# Mutating a minibinder against 7-carboxy-7-deazaguanine synthase

The target is 7-carboxy-7-deazaguanine synthase from Actinomycetes.

Target sequence: MVTGGEPLLQRDGLAELVASLATMGKRVEIETNGTLVPGPALAASTAQFNVGVKLANSGMREDRRVRPDVIRTFAEMTACVWKFVVRDLADLDEISALEARFGLAPIWVMPEGTDTESTLAVMRSLADEVLARGWYLTPRLHILLWGDVRGR

Starting binder sequence: HAARVVQRETFEFDADGGIEPALPRIRAVIDDRLASHGVDPRSPSYRQNPGGTVRVLNDDDDPDFFIEVGVALRRDPAGKKRVTAEITLFDRS

Structure prediction before any mutation:
Amino acid sequence: MVTGGEPLLQRDGLAELVASLATMGKRVEIETNGTLVPGPALAASTAQFNVGVKLANSGMREDRRVRPDVIRTFAEMTACVWKFVVRDLADLDEISALEARFGLAPIWVMPEGTDTESTLAVMRSLADEVLARGWYLTPRLHILLWGDVRGR
Amino acid sequence: HAARVVQRETFEFDADGGIEPALPRIRAVIDDRLASHGVDPRSPSYRQNPGGTVRVLNDDDDPDFFIEVGVALRRDPAGKKRVTAEITLFDRS
């Protein structure tokens, strides 16, 4: 998995690395915020893009986080998964609007939370609605398994 | 950084009560697989991956053995709520 900042800012060098790993038989996934296109070399060699478009809950201006041409580029690819961090039902409605606008699938929802109690509270409040919309709900797992210290 | 998959297991749990009842069972599987490979399950190193999975390590710097765990709540094709856990064991050789 390739992460750390926005990796597509360095996509030419990343494409070379990913192509080399793919030649060795390694499966590479890229985490991106969906604001920059991958280009054809990276698209051809990457097994999956995990596209995490920021929602209004991030505090970012919409024109900085929702880039329609970029999102459409990823949505036309077969190897994309769409991931969203959520706090409440309004966030789910925002995801539904993006889904309808761009035809996003599959959609994975991650509850926001820094500790076990807050993570479970968000999951309890939202799970039925996430599932009713045909989406997956996946937590930050270490918090739930080991109970926890913020920032680990 | 070559690591090979030794074992991959998928567990399905009923999720009518949400994810919480499945957590002790998932933890028990992780603990058992760690113990089977000589790792004390009370003090493992772990790393939360950005995509939601967790890597459980026996050595932070250069692990000989590690486990990756992913968990999702979903509806199966029949419409029933499920917790799916994927537990993958890796060996570095």

All structures and binding effects here come from computation and have yet to be checked by experiment.

## Mutant 1

The binder mutations Tyr46Leu, Val69Ile and Val71Tyr are predicted to weaken binding sharply, so the starting design remains the running best. Originally, Tyr46 rests against target His142 and Trp146, while both valines touch target Leu141. The mutant cannot be placed reliably. A smaller residue 46 or crowding near Leu141 could be responsible.

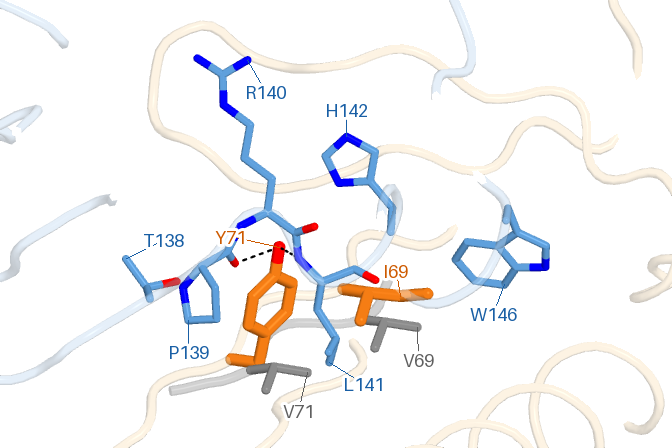
Val71Tyr and Val69Ile near target Leu141, His142 and Trp146, with old side chains gray, new ones orange and target residues blue. Throughout, dashed lines are the polar contacts of just the one model drawn; the text counts only contacts that most of the models share.

## Mutant 2

With Gln48His, Leu73Phe and Lys81Glu, the design is expected to be a weaker binder and is set aside. His48 loses the glutamine's hydrogen bonds to target Leu141 and His142, while Phe73 keeps the leucine's contacts. Glu81 replaces a salt bridge to target Asp128 with a like-charge approach, a plausible penalty even though binder Arg75 now pairs with that aspartate.

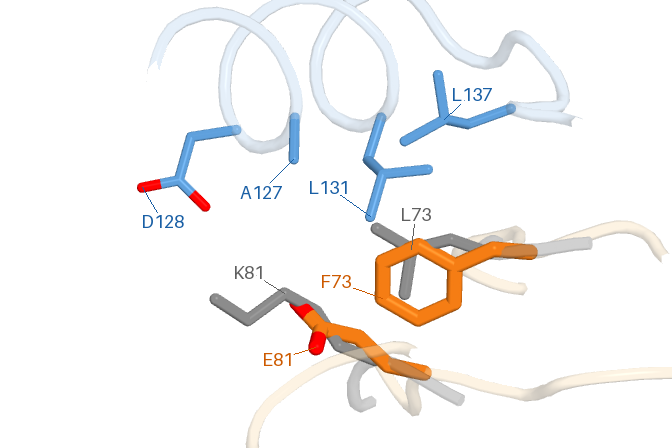
Leu73Phe and Lys81Glu beside target Asp128, Leu131 and Leu137.

## Mutant 3

Arg27Asp is predicted to be tolerated, leaving the running best unchanged. In the binder's first helix, the arginine hydrogen-bonds to the backbone of target Leu145 and leans on Trp146. The shorter aspartate only grazes them, suggesting that these contacts are dispensable.

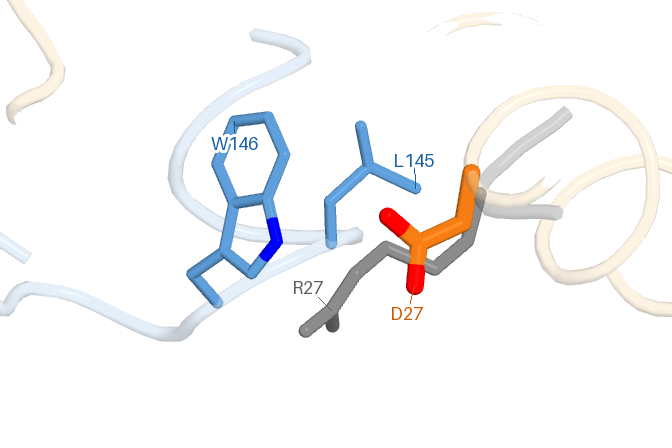
Arg27Asp near target Leu145 and Trp146.

## Mutant 4

Val71Ile leaves predicted binding about the same and is not kept. This strand residue retains its backbone hydrogen bond to target Thr138 and its contact with Leu141, and now also reaches Pro139. The extra carbon apparently fits without adding much.

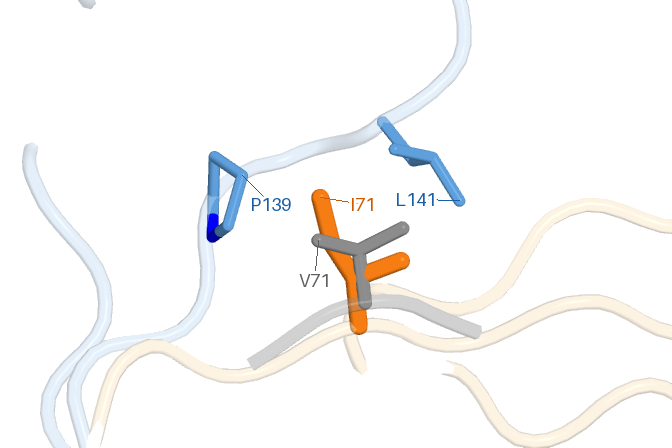
Val71Ile beside target Pro139 and Leu141.

## Mutant 5

Together, Ala3Gln, Glu20Tyr and Lys81Val are predicted to diminish binding and are discarded. Ala3 only skims target Lys26, but Glu20 and Lys81 form salt bridges with target Arg124 and Asp128. Their uncharged replacements cannot do so, which may explain the decline, although the mutant's placement is too uncertain to tell.

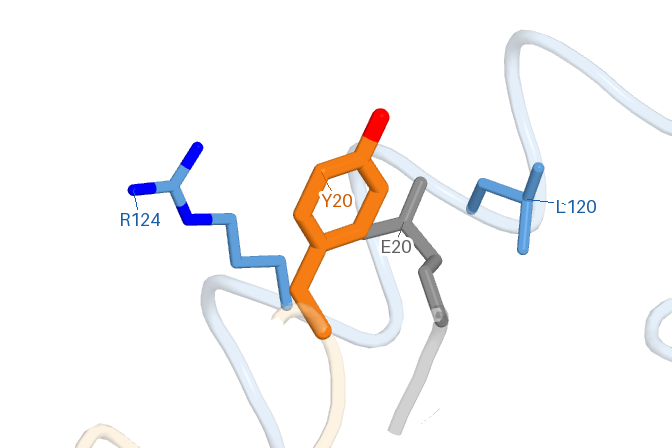
Glu20Tyr near target Leu120 and Arg124.

## Mutant 6

For Arg75Leu, the predicted effect is neutral, and the running best stands. Both side chains lie against target Leu131, so the arginine's hydrocarbon stem may matter more than its charge. Elsewhere, binder Ile30 loses contact with target Trp146 at no evident cost.

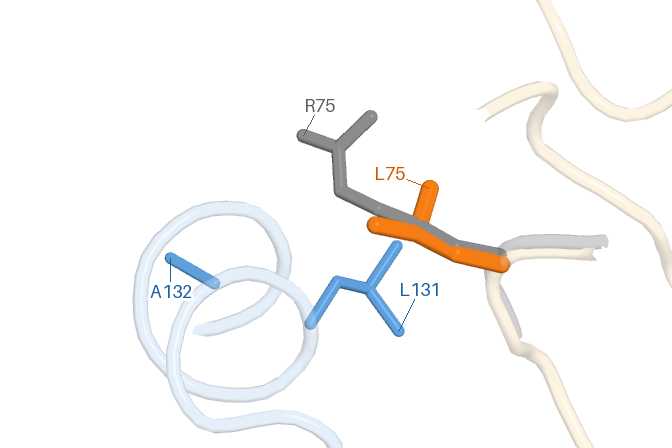
Arg75Leu beside target Leu131 and Ala132.

## Mutant 7

Thr53Arg is predicted to strengthen binding and becomes the running best. The threonine, on the binder's third strand, has no lasting target contact, whereas the long, positive arginine forms a salt bridge with target Glu29. Nonpolar contacts also shift around target His142 and Trp146, but the new charge pair is the likeliest explanation.

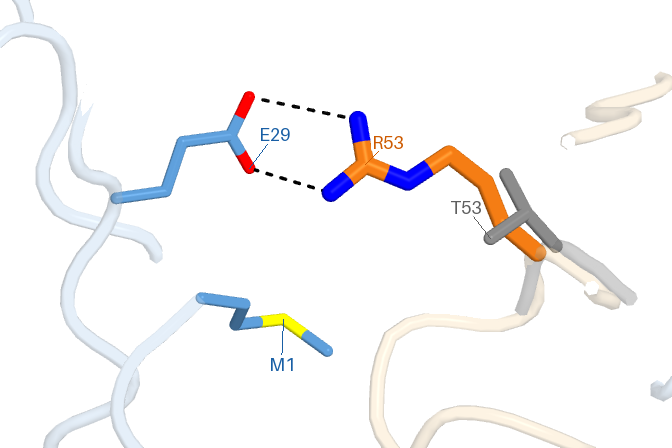
Thr53Arg near target Met1 and Glu29.

## Mutant 8

Adding Ala2His, Gln48Pro and Ala72Val is predicted to boost binding, and all three are carried forward. His2 adds target Met24 to its Lys26 contact, and Val72 stays against target Trp108 and Tyr136.

Pro48 still touches target His142 but gives up the glutamine's hydrogen bonds. Nearby, binder Gly52 gains a backbone hydrogen bond with target Leu141, while Gly51 loses one to target Lys83. Proline may favor this rearrangement, but no single mutation can be credited.

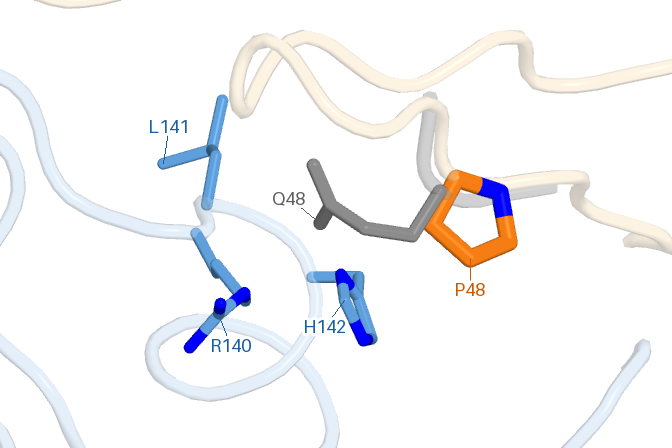
Gln48Pro beside target Arg140, Leu141 and His142.

## Mutant 9

Gly70Leu, Leu73Ser and Arg74Gln are predicted to be severely damaging and are dropped. Leu70 newly reaches target Trp108, and Gln74 stays against target Tyr136. Ser73 preserves the backbone hydrogen bond with target Leu137 but loses the leucine's nonpolar contacts with Leu131 and Leu137. Uncovering that greasy patch is a plausible cost, as is binder Tyr46 losing target Trp146.

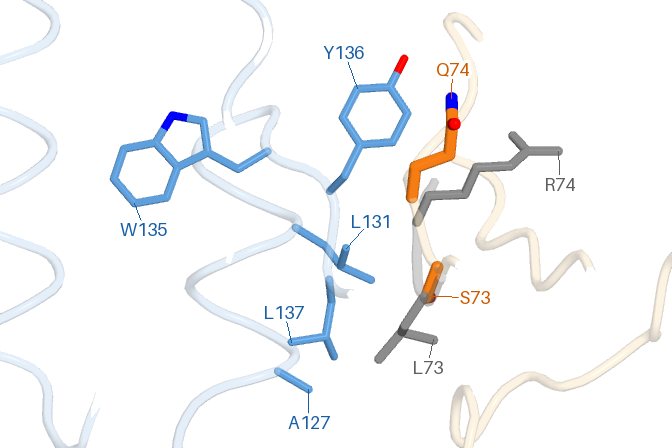
Leu73Ser and Arg74Gln near target Leu131, Tyr136 and Leu137.

## Mutant 10

The design carrying Tyr46Thr, Val56Thr and Arg75Leu is expected to be a much weaker binder and goes no further. Tyr46 spans target His142, Trp146 and Arg152, and Val56 also meets Trp146, but neither threonine holds a contact. The binder's Gly52 hydrogen bond disappears too. Since Arg75Leu alone was neutral earlier, suspicion falls on the small, polar threonines.

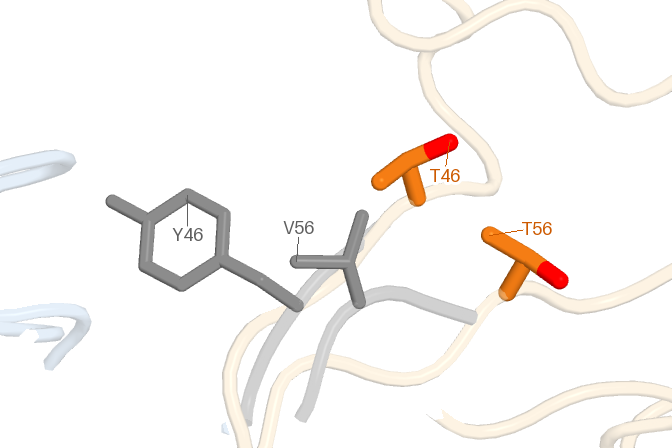
Tyr46Thr and Val56Thr, with the old binder laid onto the new pose and no target residue close enough to draw.

## Mutant 11

Glu20Ala, Pro44Glu and Pro48Ser are predicted to diminish binding greatly, so the running best is retained. Ala20 still touches target Leu120 but loses the Arg124 salt bridge. Residue 44 stays marginal to the interface, and Ser48 gains a hydrogen bond to target His142. The missing charge pair may be costly, and removing the prolines may loosen the binder's backbone.

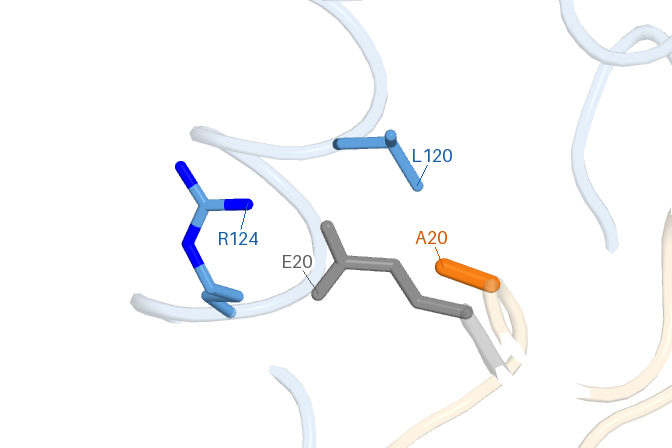
Glu20Ala near target Leu120 and Arg124.

## Mutant 12

The combination of Pro44Ile, Gly51Leu and Arg75Lys is predicted to be advantageous and becomes the running best. Ile44 only brushes target Trp146, and Lys75 keeps the contact with target Leu131. The largest change is at loop position 51, where glycine hardly meets the target but leucine nestles among target Asn50, Val81, Lys83 and Trp108. Filling this partly nonpolar site probably helps, though the mutation is not tested alone.

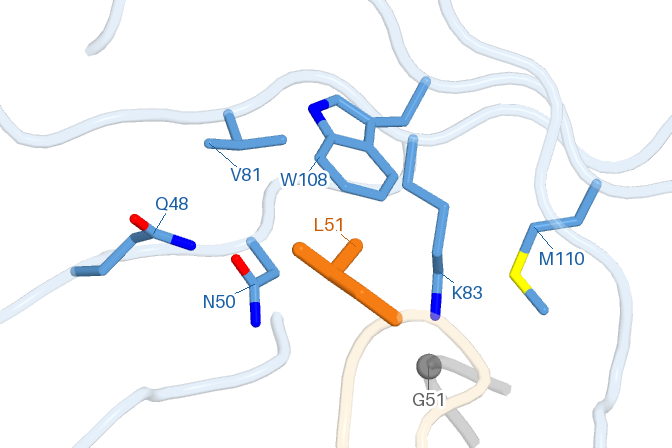
Gly51Leu among target Asn50, Val81, Lys83 and Trp108.

## Mutant 13

On its own, Tyr46Pro is predicted to weaken binding and is not adopted. Proline retains target Trp146 but loses His142 and Arg152, and binder Gly52 loses its hydrogen bond with target Leu141. New contacts from the binder's first helix do not appear to make up for the broad aromatic side chain.

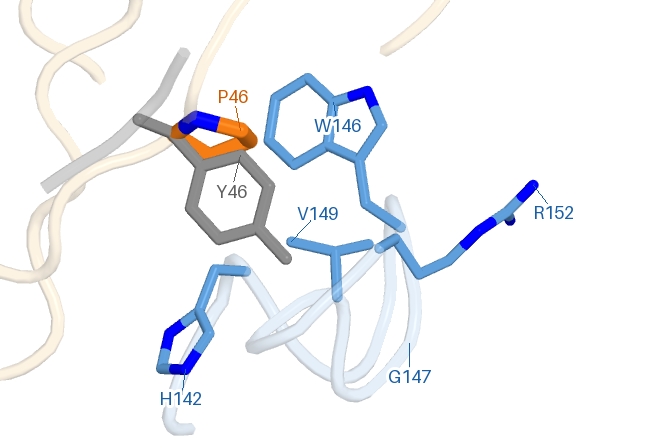
Tyr46Pro near target His142, Trp146 and Arg152.

## Mutant 14

Ala15Leu, Arg27Lys and Tyr46Pro together are predicted to be highly damaging and are rejected. Pro46 again touches only target Trp146, and Lys27 loses the hydrogen bond to target Leu145. Residue 15 makes no sustained target contact in either form. Since Arg27 seemed dispensable earlier, the contacts do not fully explain so large a drop.

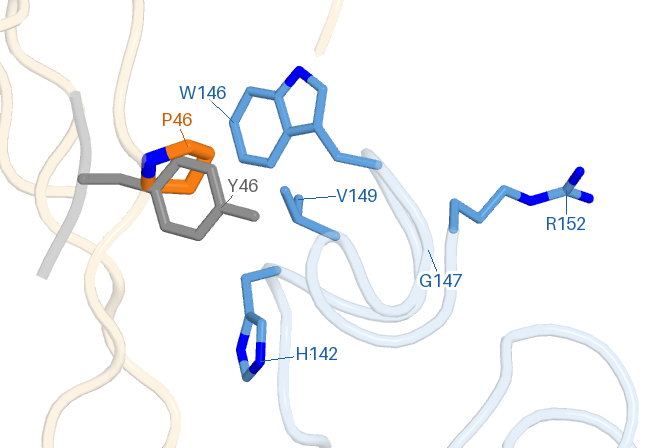
Tyr46Pro beside target His142, Trp146 and Arg152.

## Mutant 15

With Arg27Lys, Ala28Gln and Tyr46Pro, the design is expected to be a weaker binder, and the running best holds. Lys27 lies against target Leu145 and Trp146 without the arginine's hydrogen bond, while residue 28 stays off the interface. The losses at binder positions 46 and 52 match those of Tyr46Pro alone, which could account for the result.

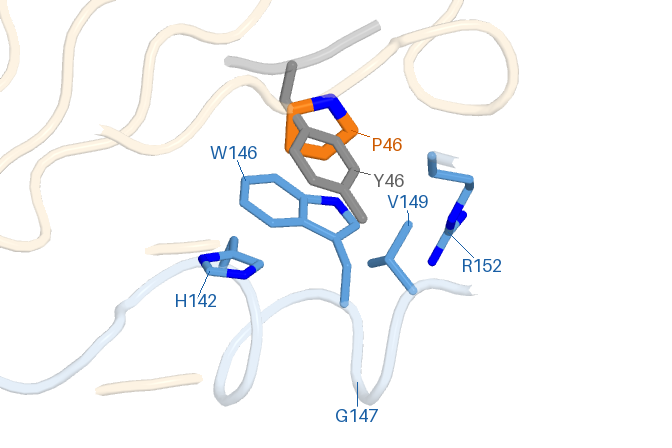
Tyr46Pro with target His142, Trp146 and Arg152.

## Mutant 16

Val69Ile, Leu73Phe and Lys75Tyr are predicted to weaken binding substantially and are left out. Ile69 keeps target Leu141, while Phe73 and Tyr75 extend their contacts to target Pro139 and Ala132, respectively. However, binder Ile19, Leu51 and Val56 lose target Pro139, Val81 and Trp146, in that order. Added bulk along this strand may disturb the fit elsewhere.

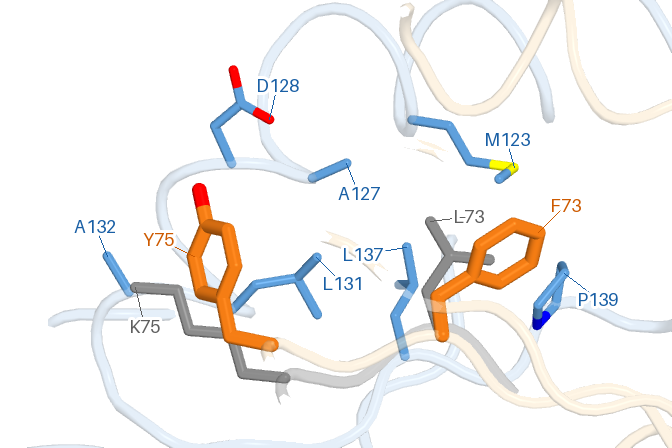
Leu73Phe and Lys75Tyr near target Met123, Leu131, Ala132, Leu137 and Pro139.

## Mutant 17

Gly52Leu, Arg74Ile and Lys75Ile are predicted to diminish binding steeply and are not retained. Beforehand, Gly52 hydrogen-bonds with the backbone of target Leu141, while Arg74 and Lys75 rest on target Tyr136 and Leu131. A side chain at position 52 might obstruct that close approach, but without a dependable model of the complex the cause remains open.

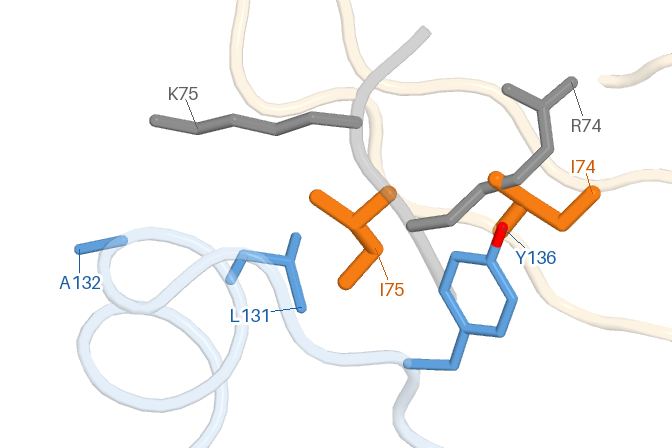
Lys75Ile and Arg74Ile near target Leu131, Ala132 and Tyr136, with the mutant laid onto the earlier design's pose.

## What the target wants from a binder

The overall best is mutant 12, which carries Ala2His, Pro44Ile, Gln48Pro, Gly51Leu, Thr53Arg, Ala72Val and Arg75Lys. It is expected to be a much stronger binder than the starting design, and its interface is modelled with confidence.

Final binder sequence: HHARVVQRETFEFDADGGIEPALPRIRAVIDDRLASHGVDPRSISYRPNPLGRVRVLNDDDDPDFFIEVGVVLRKDPAGKKRVTAEITLFDRS

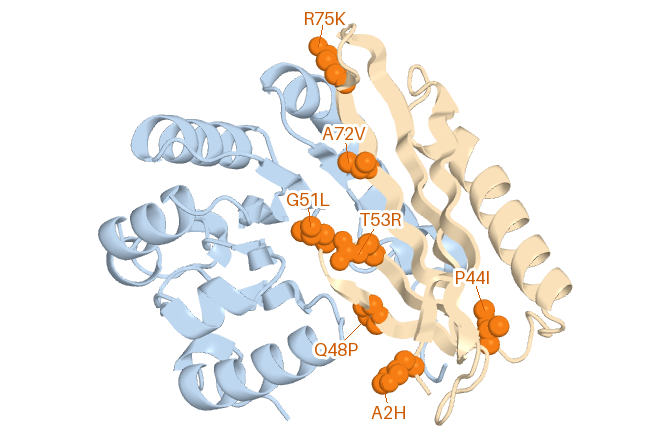
The whole final complex, with the target pale blue, the binder pale orange and side chains that differ from the start as orange spheres.

The predictions favor a binder that hydrogen-bonds through its backbone at positions 52, 71 and 73 to target Leu141, Thr138 and Leu137, surrounded by well-fitted nonpolar side chains. Binder Tyr46 supplies a broad aromatic surface for target His142, Trp146 and Arg152. Valines at 54, 56, 69 and 71 cover target Leu141 and Trp146, Leu73 sits against target Leu137, and Leu51 fills the site beside target Trp108.

Complementary charges complete the modelled interface: binder Arg53 with target Glu29, Glu20 with target Arg124, and Lys81 with target Asp128. Of these pairs, only the first is tested by a single mutation. Binder positions 27 and 75 allow some variation, and 71 accepts isoleucine.

The predictions argue most directly against replacing binder Tyr46. On the less certain evidence of combined mutations, they also disfavor removing the charges at 20 and 81, placing small polar residues at 56 or 73, adding aromatic bulk at 71 or 73, and giving Gly52 a large side chain.